The target is a YqaJ viral recombinase family protein from Eubacteriales.

Target sequence: MILHDPQTRQEWLMHRKGGIGGSDAACVVGLNQYKSNVQLWEEKVGLSKAKDISNQAAVAFGIAAEPVIRDLFRVEHPEFEIEHHPFRMYAEENHKWLYATLDGELMLRQENARGILEIKTCTLQNSVQWEEWNNQLPQNYYVQVLHQLLATGWDFVCLCAYLRYTSGGMPRKQIREYTIMRSDVLDDLEWLLEKEETFWQMVQTQAKPALILPEI

Starting nanobody, numbered sequentially rather than by an antibody scheme: QVQLVETGGGLVQPGGSLRLSCTASGYIKNEESMNWVRQAPGKGLEWLSGIDRDGGSTYYVDSVKGRFTISRDNAKNTLYLQMNSLQPDDTAVYFCARVEKGLRGGRGLYYWGQGTQVTVSS

Predicted complex (target, then binder):
Amino acid sequence: MILHDPQTRQEWLMHRKGGIGGSDAACVVGLNQYKSNVQLWEEKVGLSKAKDISNQAAVAFGIAAEPVIRDLFRVEHPEFEIEHHPFRMYAEENHKWLYATLDGELMLRQENARGILEIKTCTLQNSVQWEEWNNQLPQNYYVQVLHQLLATGWDFVCLCAYLRYTSGGMPRKQIREYTIMRSDVLDDLEWLLEKEETFWQMVQTQAKPALILPEI
Amino acid sequence: QVQLVETGGGLVQPGGSLRLSCTASGYIKNEESMNWVRQAPGKGLEWLSGIDRDGGSTYYVDSVKGRFTISRDNAKNTLYLQMNSLQPDDTAVYFCARVEKGLRGGRGLYYWGQGTQVTVSS
């Protein structure tokens, strides 16, 4: 259901204090290399302040590129009706603290199936990073799309990845698309919901969670 | 909510021994293993040893094989690391980690303690 539909970014930022957003999901389960689950908990209980990273160059490129990538996706996918509501927040009725804002809302024109468009811009520098995208999503982005499925209850996610790299000394790009059906990931959805419920209860009771780190 | 507390660190001379303990104060659903990891001064994290939930299998990095022994007492919810023939390059903060089943096709989740200092010096 639509939890909030603010008109401005300032109102949107105010509403995000009341739960866990899609960009928080990787932190909750220790899959964000820049912010631990403990650091996220400290922010949610008010012991620290979230950093504003909107002025970083990679973030700025992603913001500028997103509407262009969405329009290209629309042209290449006439089977979808596509809407974009930049500040709309979805949450499942029984978990209003678990919310998502989407890069696009998809409807199959010939079916009554709803989907999510997620847009990612990344710079890839080595073979390890390329392998994370080889017929799979990097785990931190996979968790984000699982979170979006939990918040919306919708049928699928299309992730459109704009991958930037250098080849022969020249800047290059590659666009990849990934589809995740809700029905194929039900066990992982249940797993993530449990982790996020536990984390949110610890925020509400001000009980500090044990630190989770990525595998060595 | 799980808390992991390591004890048993300290100062020891080269060739000496220490036994580390790690006690968990809660339940980890779907635990797969417990592990010891260390961080030497100015260095990254190094995995040392692991033991499966049932205690049937143990694993070691080559540099500690034969010197370190991992064990667990499930009745006490405690993990142990017996360290023998300690050398100065074993000086580090030692952490225990409980590993829980993660996402399908993904790696496990590591829950970490605060660490205990081991110093090997004459």

All structures and binding outcomes here are computational predictions, and none has been measured.

## Round 1: Positions 101, 103 and 104

The binder's CDR3 loop received Lys101→Arg, Leu103→Phe and Arg104→Asn. Leu103 had rested against target Tyr142, Asp188 and Trp191, while the backbones of Lys101 and Arg104 had hydrogen-bonded to Trp191 and Asp188, respectively. For binding to the target, the set was predicted to be beneficial, and it was carried forward.

Phe103 kept leucine's partners and also reached target Gln139 and Val143, and Asn104 added a side-chain hydrogen bond to Asp188. Arg101 only grazed Trp191. Elsewhere in the binder, the Arg107 backbone gained a bond to Gln139, and Leu109 lost contact with Trp191. The phenyl ring probably filled the space between the target's helices better, although this round alone could not assign credit.

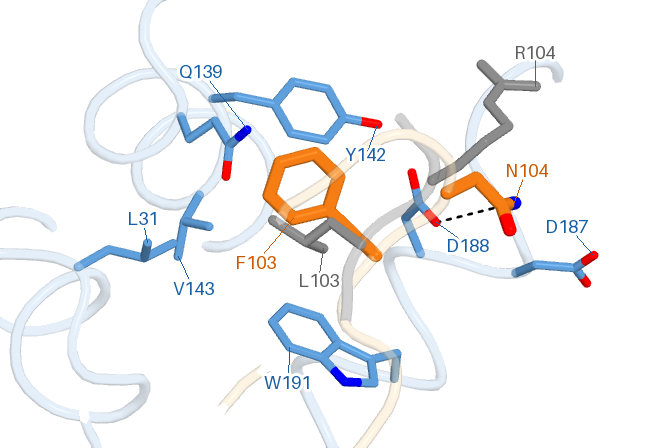
Leu103→Phe and Arg104→Asn, with old side chains gray, new ones orange, and target residues including Tyr142, Asp188 and Trp191 blue. Here and below, any dashes link polar atoms that lie close in one sampled model; the text follows the consensus of the predictions, so the two can differ.

## Round 2: Position 103

Phe103→Trp enlarged the ring lying among target Gln139, Tyr142, Val143, Asp188 and Trp191. Carrying it, the binder formed a predicted interaction far weaker than that of the best design so far, and Phe103 stayed. No reliable binding mode emerged, possibly because the indole was too bulky for the site.

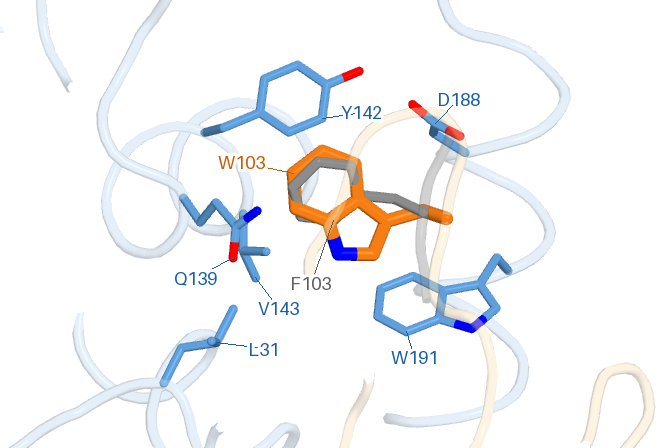
Phe103→Trp among target Gln139, Tyr142, Val143 and Trp191.

## Round 3: Position 107

Arg107→Ser shortened a binder residue whose backbone hydrogen-bonded to target Gln139. The variant was predicted to outperform the best design so far and replaced it.

Ser107 preserved the backbone bond and added one from its hydroxyl to Gln139, while binder Leu109 regained contact with target Trp191. A short polar side chain apparently suited a partner already so close to the loop's backbone.

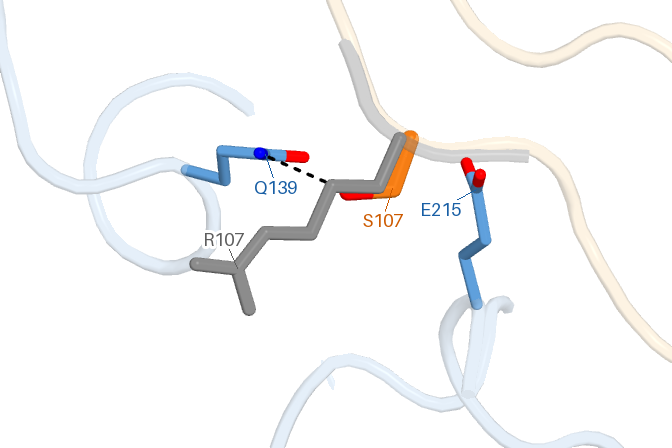
Arg107→Ser with target Gln139 and Glu215.

## Round 4: Positions 102, 107 and 111

Gly102→Ile, Ser107→Arg and Tyr111→Val came together. Gly102 had brushed target Trp191, Ser107 had bonded to Gln139, and Tyr111 had lain against target Ala210 and Ile212 while hydrogen-bonding to Lys195. Versus the best design so far, this variant was predicted to bind far worse and was dropped.

It could not be placed on the target with confidence. Arg107 had been compatible with a modelled complex earlier, so suspicion fell mainly on the other two mutations.

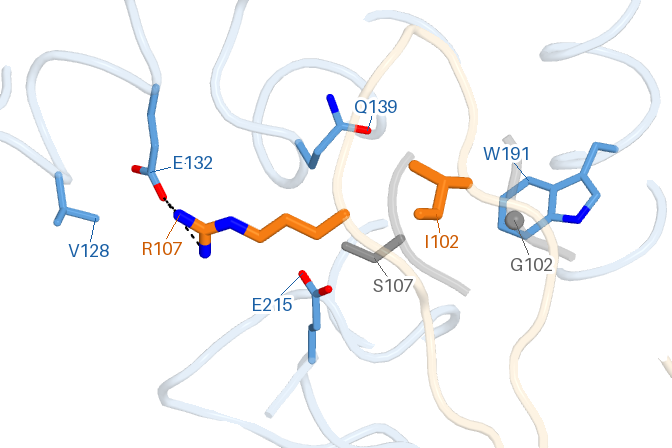
Ser107→Arg and Gly102→Ile with target Gln139, Trp191 and Glu215.

## Round 5: Positions 103, 104 and 111

Phe103→Leu, Asn104→Asp and Tyr111→Thr altered the binder's contacts with the target's helical pocket, Asp188 and the Ala210/Ile212 patch, respectively. Predicted affinity was severely compromised, and none was kept.

There was no dependable complex to inspect. Asp104 might have been repelled by target Asp188, and both aromatic rings were gone, but these effects could not be separated.

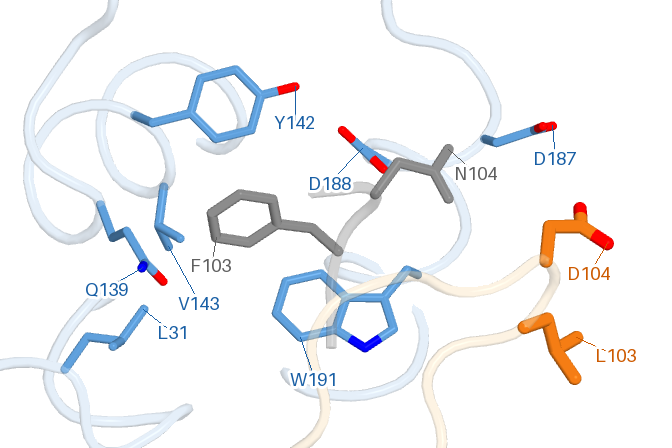
Phe103→Leu and Asn104→Asp, laid onto the earlier design's pose, near target Tyr142, Asp187, Asp188 and Trp191.

## Round 6: Positions 104, 107 and 109

The next mutations were Asn104→Leu, Ser107→Gly and Leu109→Thr. Asn104 and Ser107 had bonded to target Asp188 and Gln139, and Leu109 had nestled against target Val29, Trp191 and Ile212. For binding, the combination was computed to be highly detrimental and was discarded.

The binder's placement became uncertain. Removing hydrogen-bonding side chains while making a hydrophobic contact smaller and more polar plausibly loosened several parts of the loop.

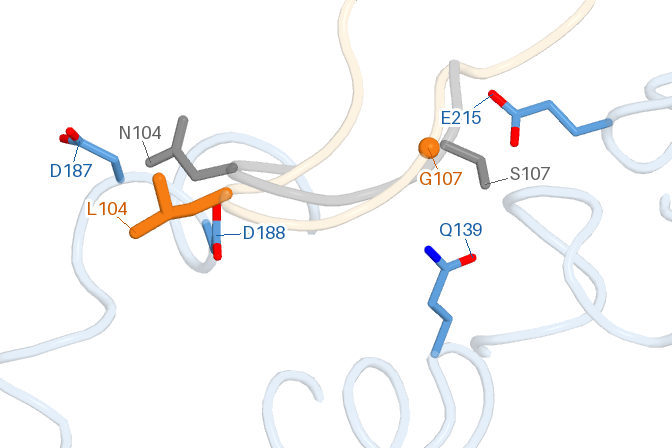
Asn104→Leu and Ser107→Gly with target Gln139, Asp187 and Asp188.

## Round 7: Position 111

Tyr111→Leu changed only the binder residue spanning target Lys195, Ala210 and Ile212. With leucine, the modelled interaction was much weaker than that of the best design so far, so tyrosine remained.

No convincing bound arrangement was found. Hydrophobicity alone seemed insufficient here, since leucine has neither tyrosine's flat ring nor a hydroxyl to offer Lys195. Losing tyrosine may also have contributed in rounds 4 and 5.

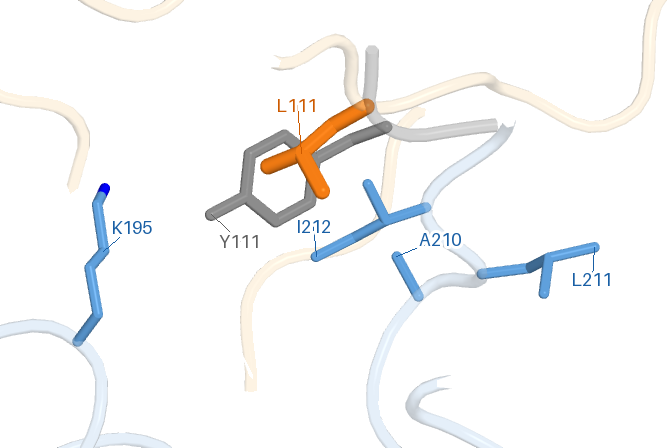
Tyr111→Leu beside target Lys195, Ala210 and Ile212.

## Round 8: Position 103

Phe103→Leu restored the starting residue where the ring touched target Gln139, Tyr142, Val143, Asp188 and Trp191. In the prediction, the binder underperformed the best design so far, and Phe103 was retained.

Leucine no longer reached Gln139 or Val143. Binder Asn104 also lost its side-chain bond to Asp188, and Ser107 lost its bonds to Gln139. This isolated a benefit of phenylalanine and suggested that a well-filled pocket helped align the neighbouring polar residues.

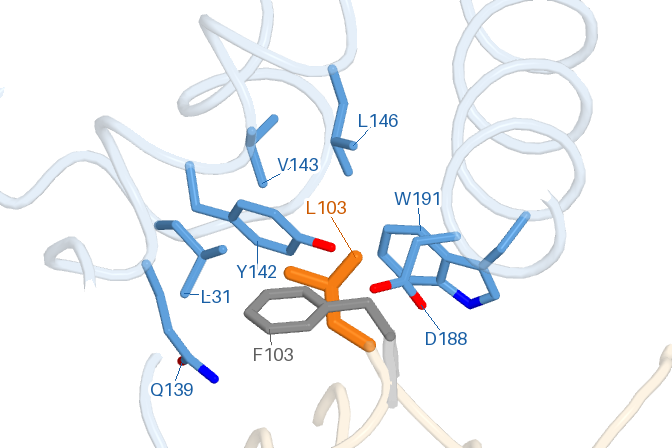
Phe103→Leu among target Gln139, Tyr142, Val143 and Trp191.

## Round 9: Positions 102, 103 and 111

Gly102→Val, Phe103→Leu and Tyr111→Leu replaced the glycine near target Trp191, the ring in the pocket and the tyrosine on target Ala210 and Ile212. Versus the best design so far, the variant was expected to bind much worse and was set aside.

Its contacts could not be modelled reliably. Both leucine mutations had already been unfavorable alone, so the round revealed little about Val102.

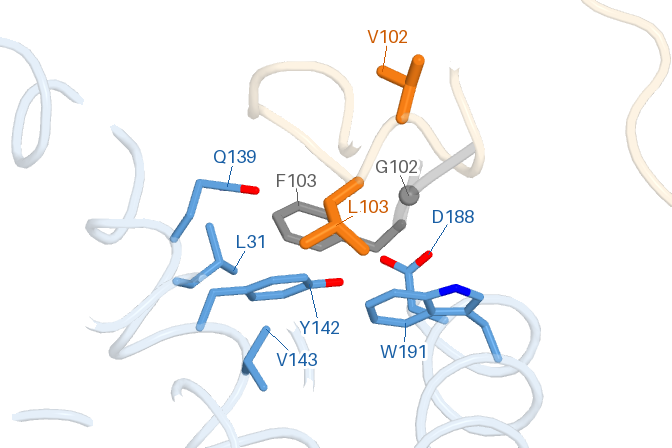
Phe103→Leu and Gly102→Val near target Leu31, Tyr142 and Trp191.

## Round 10: Positions 103, 104 and 107

Phe103→Leu, Asn104→Arg and Ser107→Pro changed the pocket residue and the binder's hydrogen-bond partners for target Asp188 and Gln139. Predicted affinity was compromised, and the set was not adopted.

Leu103 touched target Tyr142, Leu146, Asp188 and Trp191, Arg104 kept only the backbone bond to Asp188, and Pro107 merely skimmed target Leu31 and Gln139. Proline has no backbone NH or hydroxyl with which to bond as serine did, although Leu103 alone had been enough to break those bonds.

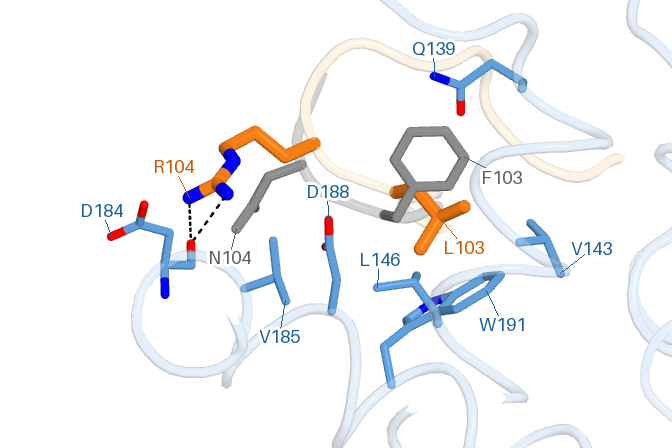
Phe103→Leu and Asn104→Arg with target Leu146, Asp188 and Trp191.

## Round 11: Positions 102, 103 and 109

Gly102→Val, Phe103→Ile and Leu109→Trp all affected binder residues bordering target Trp191, with Leu109 also contacting Val29 and Ile212. For binding, they were predicted to be strongly detrimental and were left behind.

The model settled on no trustworthy complex. Branched side chains and a large indole may have crowded the area around Trp191, but no single mutation could be blamed.

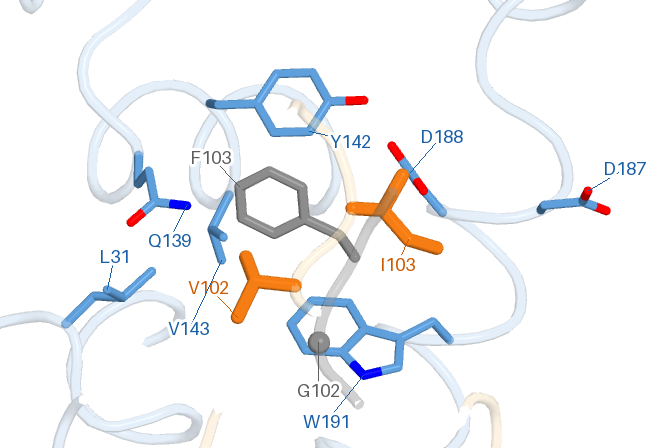
Phe103→Ile and Gly102→Val near target Tyr142, Asp188 and Trp191.

## Round 12: Position 101

Arg101→Ile replaced a binder residue whose backbone, by this stage, hydrogen-bonded to target Trp191. Carrying isoleucine, the binder had a far weaker computed interaction than the best design so far, and Arg101 stayed.

Ile101 made no consistent contact with the target. A lost backbone bond did not readily explain so large an effect. Perhaps branching near the backbone distorted a loop that had accommodated flexible lysine and arginine.

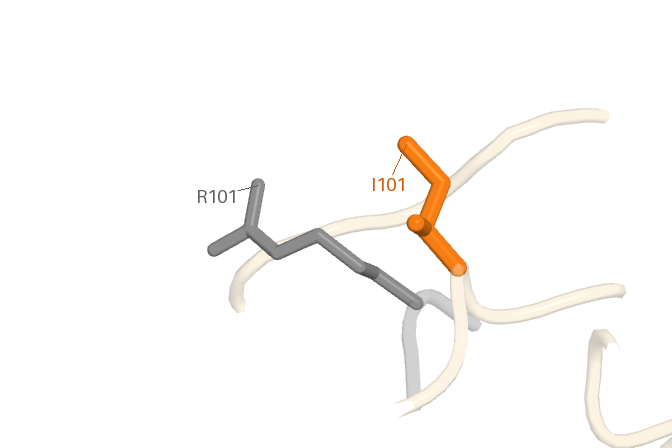
Arg101→Ile, with no target residue close enough to be drawn.

## Round 13: Position 110

Tyr110→Ser removed a ring that leaned on target Glu215, at a position paired backbone to backbone with target Leu213. The binder was predicted to outperform the best design so far, and the mutation was carried forward.

Ser110 maintained that pairing, and its hydroxyl bonded to the backbone of target Leu213 and Pro214. This exposed stretch of main chain seemed better served by a small polar partner than by an aromatic one.

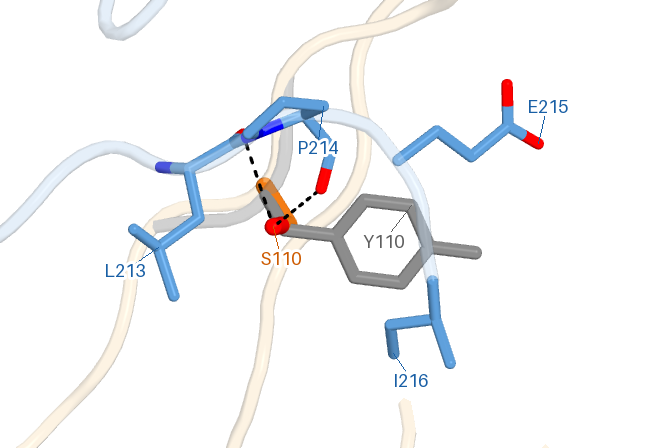
Tyr110→Ser alongside target Leu213, Pro214 and Glu215.

## Round 14: Position 102

Gly102→Asp put a charged side chain where the binder had only lightly touched target Trp191. Versus the best design so far, it was predicted to bind far worse, and glycine was kept.

No well-defined complex resulted. Every variant replacing Gly102 had fared similarly, though only this one isolated the position. The loop may have needed glycine's small size or its unusual backbone freedom.

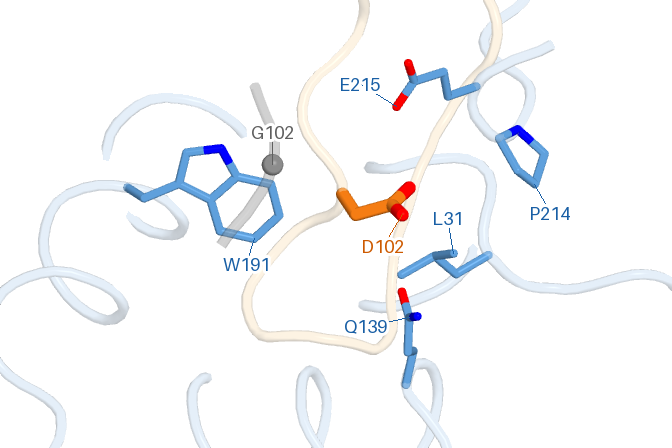
Gly102→Asp, laid onto the earlier design's pose, near target Leu31, Trp191 and Glu215.

## Round 15: Position 108

Gly108→Lys changed a binder residue whose backbone bonded to both the backbone and side chain of target Glu215. Predicted affinity was essentially unaltered, and Gly108 remained.

Lys108 kept only the backbone pairing, and binder Ser110 lost its bond to target Pro214. No salt bridge appeared, although general attraction between lysine and glutamate might have offset the losses.

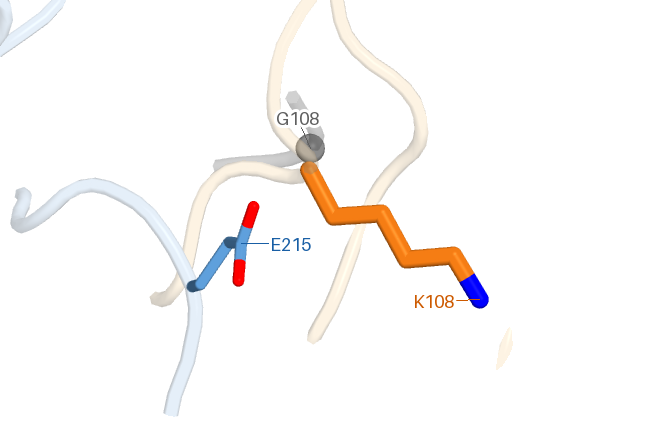
Gly108→Lys beside target Glu215.

## Round 16: Position 108

Gly108→His placed a ring at the same contact with target Glu215. For binding, it was computed to be very detrimental and was rejected.

His108 lay against Glu215 without glycine's hydrogen bonds. Binder Leu109 lost target Val29, and Ser110 lost its bond to Pro214, while binder framework Trp47 gained contact with target Ile216. The contrast with lysine suggested that a side chain was tolerable here provided the backbone pairing survived.

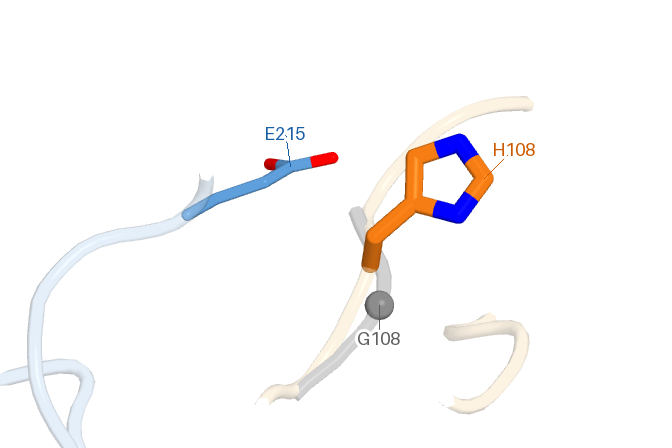
Gly108→His beside target Glu215.

## Round 17: Positions 103, 104 and 110

Phe103→Leu, Asn104→Arg and Ser110→Tyr restored starting residues at the contacts with the target's pocket, Asp188 and the Leu213–Pro214 backbone. The resulting predicted interaction was far weaker than that of the best design so far, and the reversions were dropped.

Leu103 covered less of the pocket, and Tyr110 traded serine's side-chain bonds for contact with target Glu215. Binder Ser107 lost its bonds to Gln139, and Gly108 its bond to the Glu215 side chain. Arg104 formed a salt bridge with target Asp187, which apparently could not compensate.

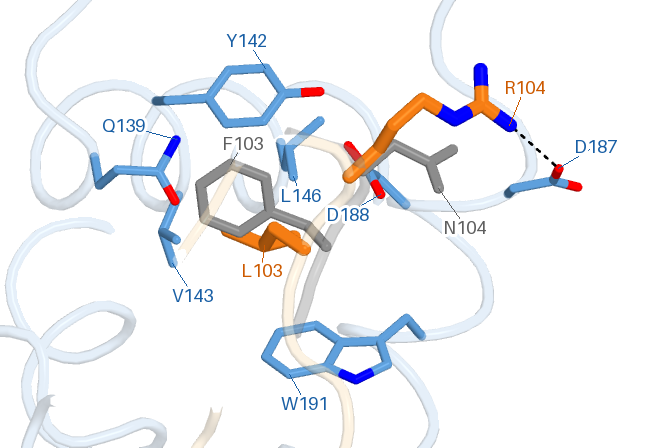
Phe103→Leu and Asn104→Arg with target Tyr142, Asp187, Asp188 and Trp191.

## What the predictions favored

The best design overall came from round 13 and carried Lys101→Arg, Leu103→Phe, Arg104→Asn, Arg107→Ser and Tyr110→Ser. It was predicted to bind far better than the start, with moderate confidence in its modelled interface.

Final sequence: QVQLVETGGGLVQPGGSLRLSCTASGYIKNEESMNWVRQAPGKGLEWLSGIDRDGGSTYYVDSVKGRFTISRDNAKNTLYLQMNSLQPDDTAVYFCARVERGFNGGSGLSYWGQGTQVTVSS

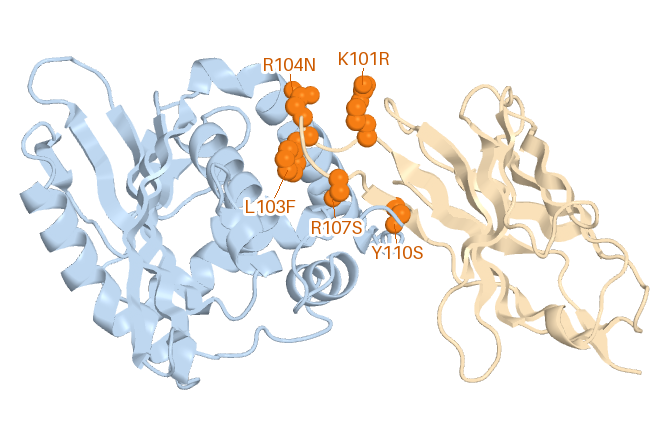
The final complex, with the target pale blue, the binder pale orange and side chains that differ from the start as orange spheres.

Against the target's helices, the predictions favored phenylalanine at binder position 103, where leucine seemed too small and tryptophan too large. Short polar side chains accompanied it: Ser107 for target Gln139, and Asn104, never tested alone, for target Asp188. Binder Glu100, never varied, formed a salt bridge with target Lys195.

Along the target's C-terminal stretch, they favored backbone pairing through binder Gly108, Ser110 and framework Trp112, with a small hydroxyl side chain at 110. Between these, binder Leu109 and Tyr111 supplied aliphatic and aromatic packing around target Ile212.

The changes to avoid, by these predictions, were replacing Gly102 or Tyr111, putting isoleucine at 101 in place of a long, flexible basic residue, and adding a side chain at 108 that broke the backbone pairing with target Glu215.